The starting design was a nanobody whose three CDR loops lay across helices, strands and a loop of an isochorismatase family protein from Lachnospiraceae.

Target sequence: MGLDYLREKGKDTVIIVGLQTDYCIDATVKCGFEHGLKMIVPANTNSTIDNKYMTAENSYRYYNEFMWNGRYAECISFEKTLELINR

Starting nanobody: QVKLQESGGGLVQPGGSLRLSCASSVPVSSFLYMGWYRQAPGKQRELVAGIFSSGRTEYADSVKGRFTISRDDAKNTVFLQMNSLTTEDTAVYYCNAFRIERGNLYLYWGQGTQVTVSS

Predicted complex (target, then binder):
């Protein structure tokens, strides 16, 4: 329930989805990056809850739009992700 | 075996409303994504609306503010409420769903339901 991924055969690309944005997903994105994997995070496929510093929505935007994209992962649309899978 | 069955299509006047249903033979909570696509004659199939297991939704620009997607886990059904319909909304509407299981992606499509907006 919490976290799922897809890995293309013969490639070092991993697509990651699930929860929680700021916990298990973040840890997995960064771990995969440090192991030399190309990490893809499809839009709208991770989520979390409010914490004492940020709303769930602000956490989502922080990680997907700032922390990960272009640094640890490609954060792209779900439709573009499907195009990659269907090749 | 997963089956998706659309219903609720039909003939409606411009400005009218329709509510499409997509019933699933398995819990809708088991899907990463469920969505509605449409295809008008001579055109490519296009996204209308989608809902993710995260609760987040997405809409095509052409339907924002007019259409609402929702999910009812108890009924194993995803709905598309379509308001302020125009003739440009005439198409066959398809429900689809994606599931990830043990690193594999499973894609399911319904058979489609016709929506016709005409005077």
């Amino acid at each position: 329930m919490g976290l799922d991924y897809l890995r293309e055969k013969g490639k070092d690309t991993v697509i990651i989805v699930g929860l929680q944005t700021d916990y298990c997903i973040d840890a997995t994105v960064k771990c995969g990056f440090e192991h030399g994997l190309k990490m893809i995070v499809p839009a709208n496929t991770n989520s979390t809850i409010d914490n004492k510093y940020m709303t769930a929505e602000n956490s989502y935007r922080y990680y997907n739009e700032f922390m990960w994209n272009g640094r640890y992962a490609e954060c792209i649309s779900f439709e573009k992700t499907l195009e990659l899978i269907n090749r | 075996q997963v089956k998706l069955q659309e219903s609720g299509g039909g003939l409606v006047q411009p400005g009218g409303s329709l509510r499409l249903s997509c019933a699933s033979s398995v819990p809708v909570s088991s899907f990463l994504y469920m969505g509605w696509y449409r295809q008008a004659p001579g055109k490519q199939r296009e996204l209308v609306a989608g809902i993710f297991s995260s609760g987040r939704t997405e809409y095509a620009d052409s339907v924002k503010g007019r259409f609402t997607i929702s999910r009812d886990d108890a009924k194993n059904t995803v709905f598309l409420q379509m308001n302020s319909l125009t003739t440009e909304d005439t198409a066959v509407y398809y429900c689809n769903a994606f599931r990830i299981e043990r690193g594999n992606l499973y894609l399911y499509w319904g058979q489609g339901t016709q929506v016709t907006v005409s005077s």

Numbering runs sequentially along each chain, without an antibody scheme. In CDR1, Leu32 rested against target Val17 and Thr45, and Tyr33 against Phe78. In CDR2, Phe52, Ser54 and Arg56 gathered around target Asn44. In CDR3, Phe98 covered target Phe78 and Leu82, Ile100 met Asp4 and Leu6, and Leu105 met Leu6 and Ile85. All structures and outcomes here came from computation, not experiment.

Each mutant was compared with the parent, the best design up to that point. Swaps always name nanobody positions.

The first swap, L32I, reshaped the side chain lying on target Val17 and Thr45. Predicted binding was essentially unchanged, and the parent stayed. Isoleucine touched Phe78 instead, while binder Leu105 left Ile85, apparently an even trade of nonpolar contacts.

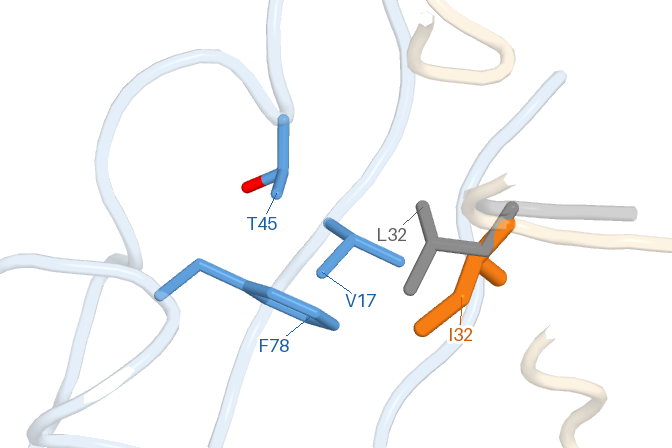
L32I near target Val17, Thr45 and Phe78, with the old side chain gray, the new one orange and target residues blue. Dashes in these pictures mark polar contacts in a single prediction; only those that persist from model to model count as bonds in the text.

N104R replaced an asparagine that only grazed target Leu6. It too was predicted to leave binding about the same and was not kept. Arginine remained just as peripheral.

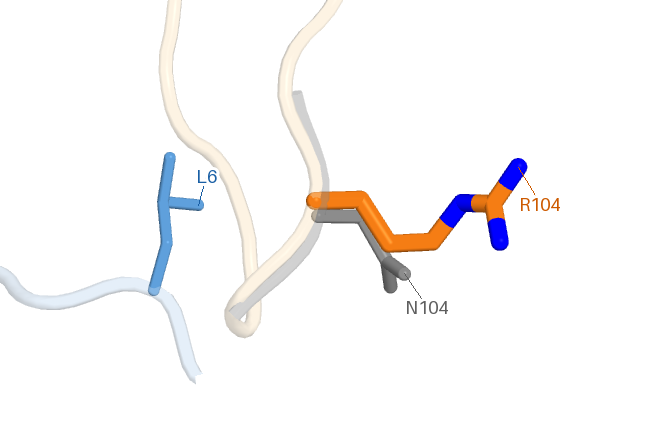
N104R beside target Leu6.

Y33R exchanged the ring resting on target Phe78 for a long, positive side chain. This mutant was predicted to boost binding greatly and became the parent. Arg33 kept the Phe78 contact and formed a salt bridge with Glu79. Framework residues Tyr37 and Leu47 also met Glu79, Tyr37 through a hydrogen bond. Pairing that acid probably anchored a broader interface.

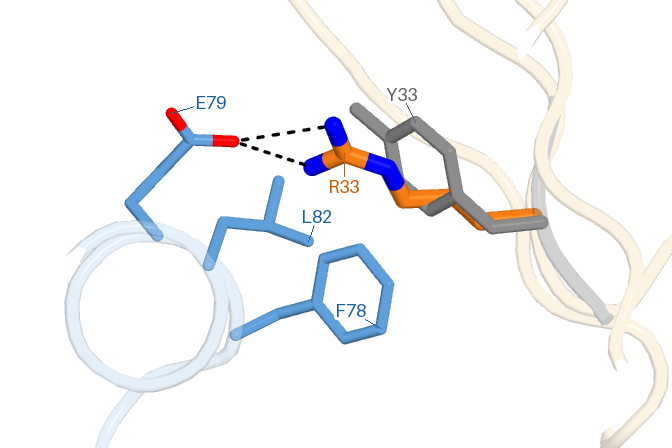
Y33R with target Phe78, Glu79 and Leu82.

R56Y removed an arginine that hydrogen-bonded to target Asn44, leaned on Tyr60 and formed a salt bridge with Glu57. The swap was predicted to diminish binding and was dropped. Tyrosine merely rested on Asn44, and binder Ser54 lost its hydrogen bond to that residue's backbone. A neutral ring seemed a poor substitute for arginine's reach and charge.

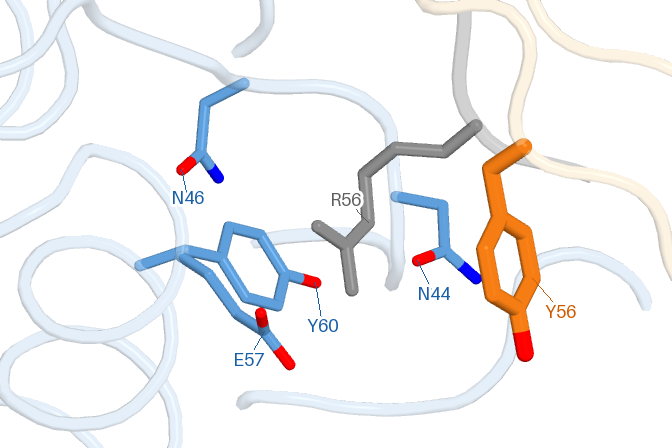
R56Y among target Asn44, Asn46, Glu57 and Tyr60.

S54T added a methyl group to the serine bonded to the backbone of target Asn44. A predicted boost in binding made this the new parent. Threonine preserved the hydrogen bond and also nestled against Thr45, Asn46 and Ser47, likely filling spare room along the loop.

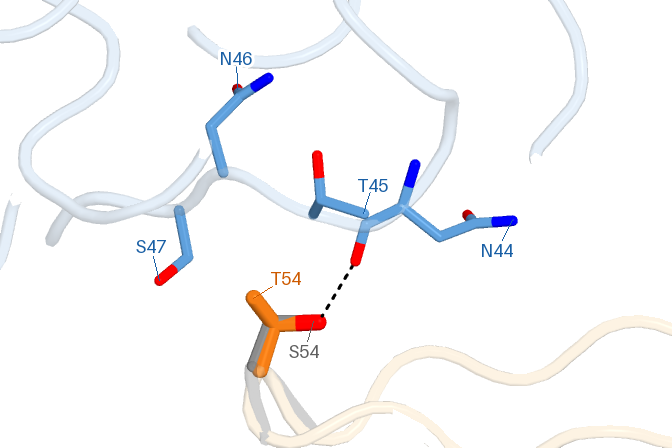
S54T along target Asn44, Thr45, Asn46 and Ser47.

L32Y enlarged the leucine that by now touched target Val17, Thr45 and Phe78. It was predicted to diminish binding, so leucine stayed. Tyrosine kept Val17 and hydrogen-bonded to Asp4, but abandoned Thr45 and Phe78, while binder Arg56 lost its hydrogen bond to Asn44. The ring was probably too long to sit where leucine had.

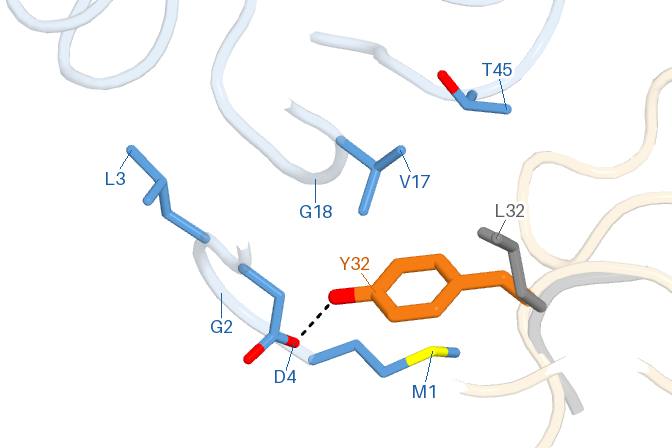
L32Y with nearby target residues including Asp4, Val17 and Thr45.

S30K/R33Y/T54G/N104R changed Ser30, which had no lasting contact, the peripheral Asn104, and the residues holding target Glu79 and the Asn44 loop. Binding was predicted to diminish sharply, and the parent stood. Tyr33 made no salt bridge, and Gly54 only brushed Ser47. Those losses were the likely causes, though their shares could not be separated.

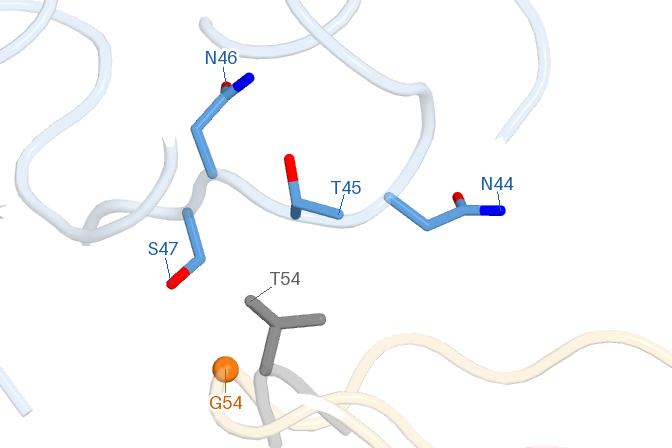
T54G beside target Asn44, Thr45, Asn46 and Ser47.

R56N shortened the side chain spanning target Asn44, Glu57 and Tyr60. This mutant, predicted to diminish binding, was set aside. Asparagine still hydrogen-bonded to Asn44 but reached neither of the others, suggesting that the hydrogen bond alone was insufficient.

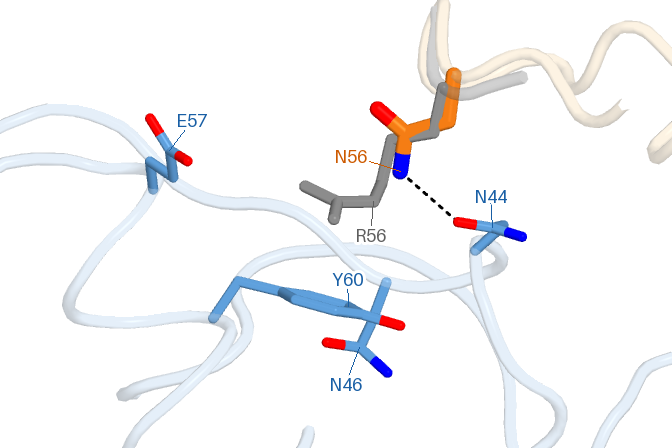
R56N with target Asn44, Asn46, Glu57 and Tyr60.

L32I/R56T/T57Q/N104F altered the leucine on target Val17, Thr45 and Phe78, the arginine paired with Glu57, and residues skimming Asn44 and Leu6. The set was predicted to diminish binding severely and was discarded. No reliable placement emerged, so contacts could not explain the result, although losing Arg56 had been costly before.

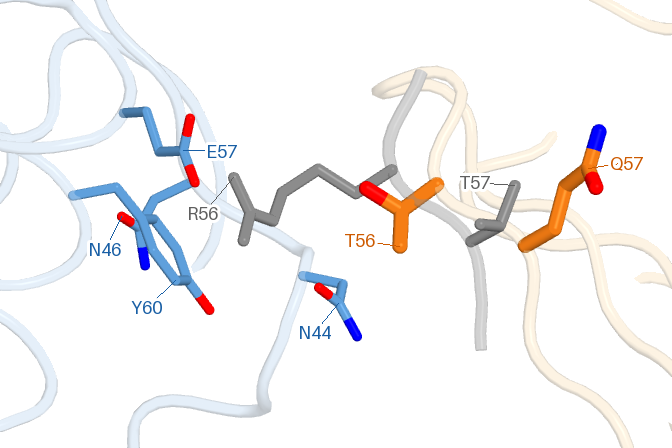
R56T/T57Q near target Asn44, Asn46, Glu57 and Tyr60.

F98Y/G103T added a hydroxyl to the ring on target Phe78 and Leu82, and a side chain to the glycine just short of Tyr5 and Leu6. Together they were predicted to boost binding, and both were carried forward. Tyr98 kept the ring's contacts, Thr103 settled against Tyr5, and binder Ile100 and Leu105 regained Asp4 and Leu6, respectively. CDR3 may have fitted the target strand more closely, but neither swap was tested alone.

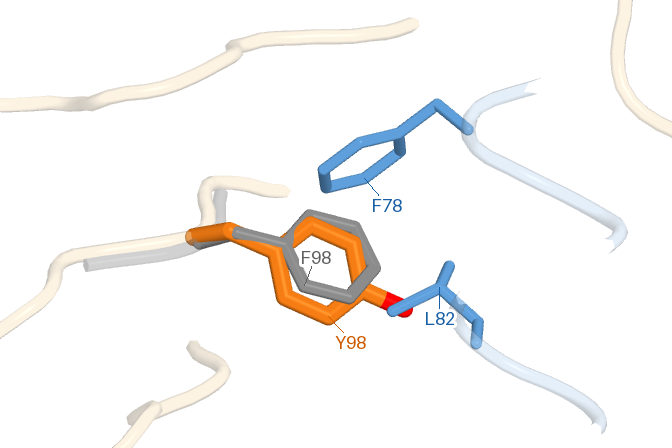
F98Y against target Phe78 and Leu82.

S30K/T57D/E101R/N104K involved Ser30 and Glu101, which lacked stable contacts, and Thr57 and Asn104, at the fringes of target Asn44 and Leu6. The combination was predicted to boost binding and became the parent. No new contacts accounted for this. The added net positive charge might have suited the acidic residues on this face.

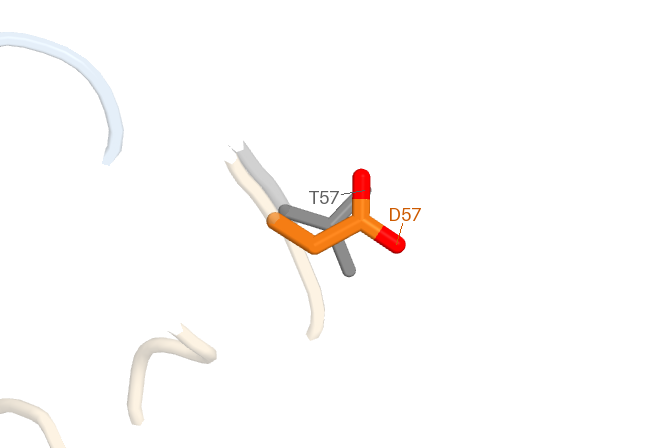
T57D, with no target residue close enough to be drawn.

F52Y/Y98N changed the ring on target Asn44, Thr45 and Phe78 and the ring on Phe78 and Leu82. The pair was predicted to diminish binding and was not kept. Tyr52 retained its partners, but Asn98 lost Leu82. Reduced nonpolar cover may have outweighed the relief of a like-charge approach between binder Glu58 and target Glu79, though the added hydroxyl could also have mattered.

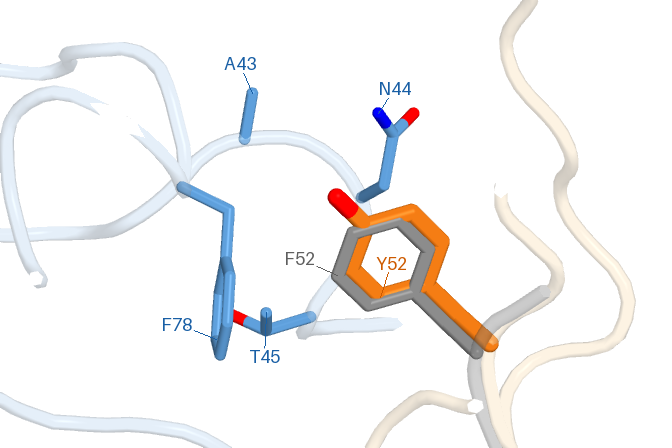
F52Y with target Ala43, Asn44, Thr45 and Phe78.

F52L put a smaller, aliphatic side chain in place of the ring on target Asn44, Thr45 and Phe78. Predicted binding diminished steeply, so phenylalanine remained. Leucine missed Thr45, binder Tyr37 lost its close fit with Glu79, and Arg56 left Tyr60. The ring apparently supported the neighboring contacts as well as its own.

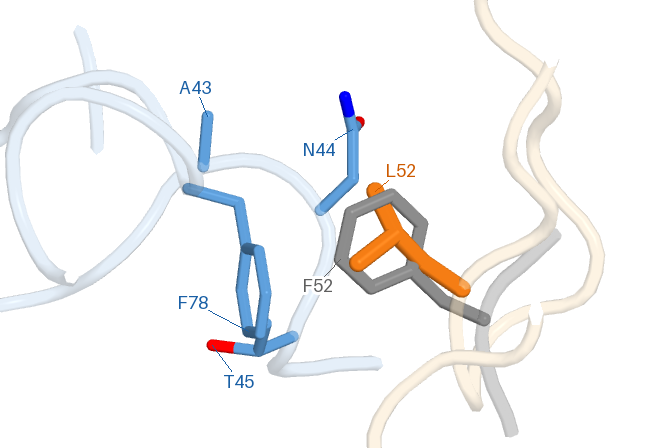
F52L with target Ala43, Asn44, Thr45 and Phe78.

F52I/I100L replaced the same ring along with the isoleucine on target Asp4 and Leu6. This mutant was also predicted to diminish binding greatly and was dropped. Its position on the target was too uncertain to read contacts from. Loss of the ring was a plausible cause, but I100L was never isolated.

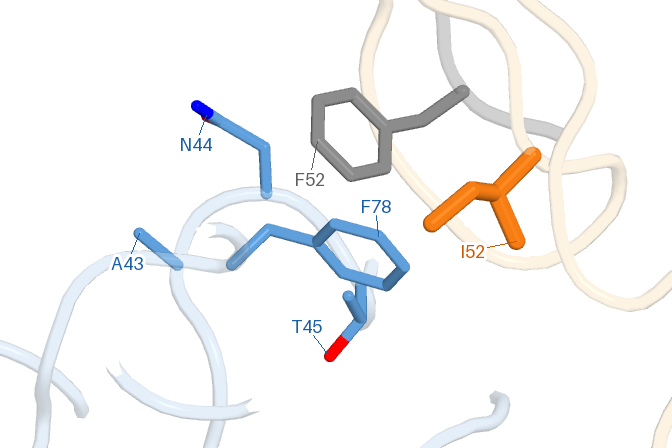
F52I near target Ala43, Asn44, Thr45 and Phe78.

L105F enlarged the leucine resting on target Leu6. The parent was retained, as the swap was predicted to diminish binding. Phenylalanine reached Phe78, Leu82 and Ile85 as well as Leu6, so the contacts did not explain the decline. Touching more residues need not mean fitting better.

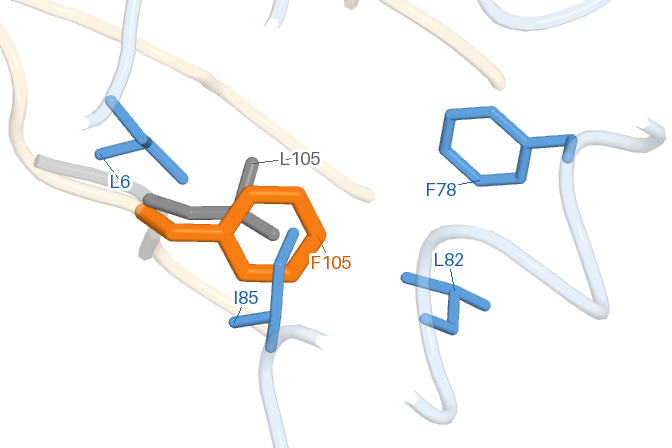
L105F among target Leu6, Phe78, Leu82 and Ile85.

L32M/R33Y/I100T/K104R changed the leucine on target Val17, Thr45 and Phe78, the arginine paired with Glu79, the isoleucine on Asp4 and Leu6, and the peripheral lysine. It was predicted to diminish binding markedly and was discarded. Met32 lost Val17, and Thr100 hydrogen-bonded to Asp4 but left Leu6. The salt bridge to Glu79 vanished along with framework packing there, probably a substantial part of the cost.

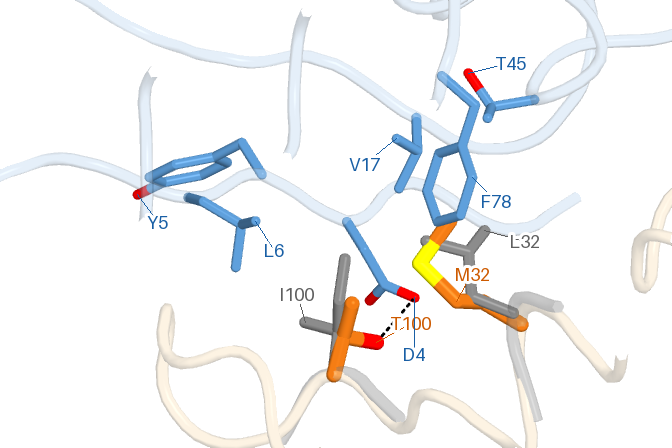
L32M/I100T near target Asp4, Leu6, Val17, Thr45 and Phe78.

R33D reversed the charge of the residue lying on target Phe78 and paired with Glu79. Binding was predicted to diminish drastically, and arginine stayed. No dependable binding arrangement was found, plausibly because aspartate would repel the acid that arginine had attracted.

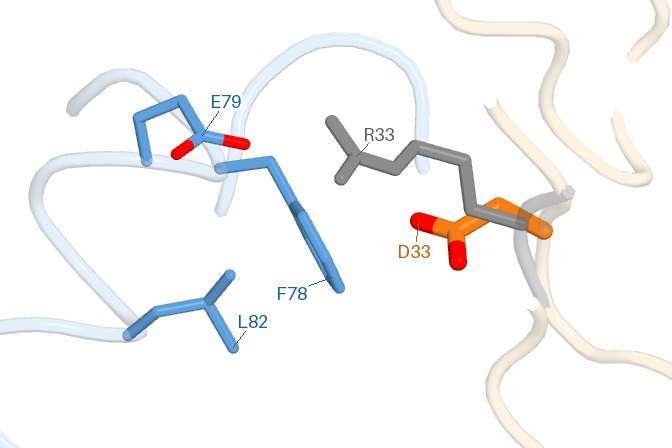
R33D laid onto the parent's pose, with target Phe78, Glu79 and Leu82.

R56Y/D57E/K104P/L105I replaced the arginine spanning target Asn44, Glu57 and Tyr60, fringe residues near Asn44 and Leu6, and the leucine on Leu6. With binding predicted to diminish heavily, the parent stood. Tyr56 touched Asn44 and Tyr60 but made no salt bridge. Ile105 moved to Ile85, and binder Ile100 and Thr103 left Asp4 and Tyr5. Proline may have distorted CDR3, compounding the loss of arginine.

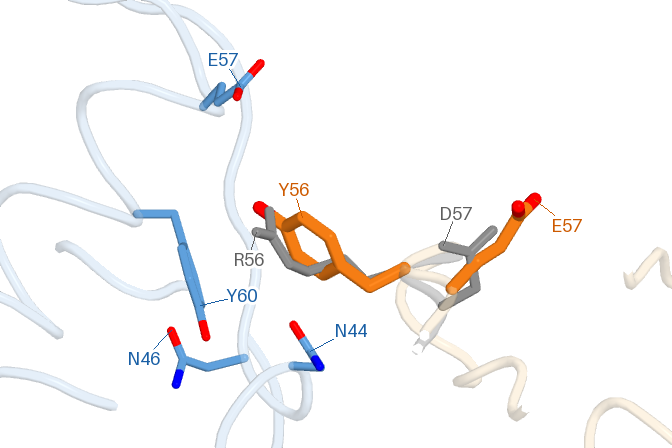
R56Y/D57E near target Asn44, Asn46, Glu57 and Tyr60.

The best design overall carried S30K/Y33R/S54T/T57D/F98Y/E101R/G103T/N104K. It had a confidently modelled interface and was predicted to bind far better than the start.

Final nanobody: QVKLQESGGGLVQPGGSLRLSCASSVPVSKFLRMGWYRQAPGKQRELVAGIFSTGRDEYADSVKGRFTISRDDAKNTVFLQMNSLTTEDTAVYYCNAYRIRRTKLYLYWGQGTQVTVSS

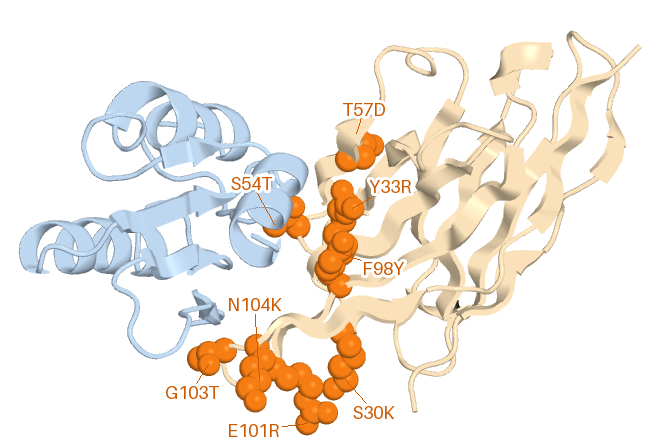
The final complex, with the target pale blue, the nanobody pale orange and side chains differing from the start as orange spheres.

For this target, the predictions favored arginine at binder positions 33 and 56, paired with target Glu79 and Glu57, with framework Tyr37 and Leu47 also meeting Glu79. They favored Phe52 between target Phe78 and the Asn44 loop, and Thr54 bonding to that loop's backbone. Leu32 suited the patch around target Val17, Thr45 and Phe78, although isoleucine did about as well in the starting design. In CDR3, the preferred arrangement had a ring at 98 over target Phe78 and Leu82, with Ile100, Thr103 and Leu105 along the strand from Asp4 to Leu6. Extra positive charge at the periphery may have helped, but that evidence came from combined swaps. The predictions argued against an acid at 33, giving up either arginine, replacing the ring at 52 with an aliphatic side chain, and putting bulky rings at 32 or 105.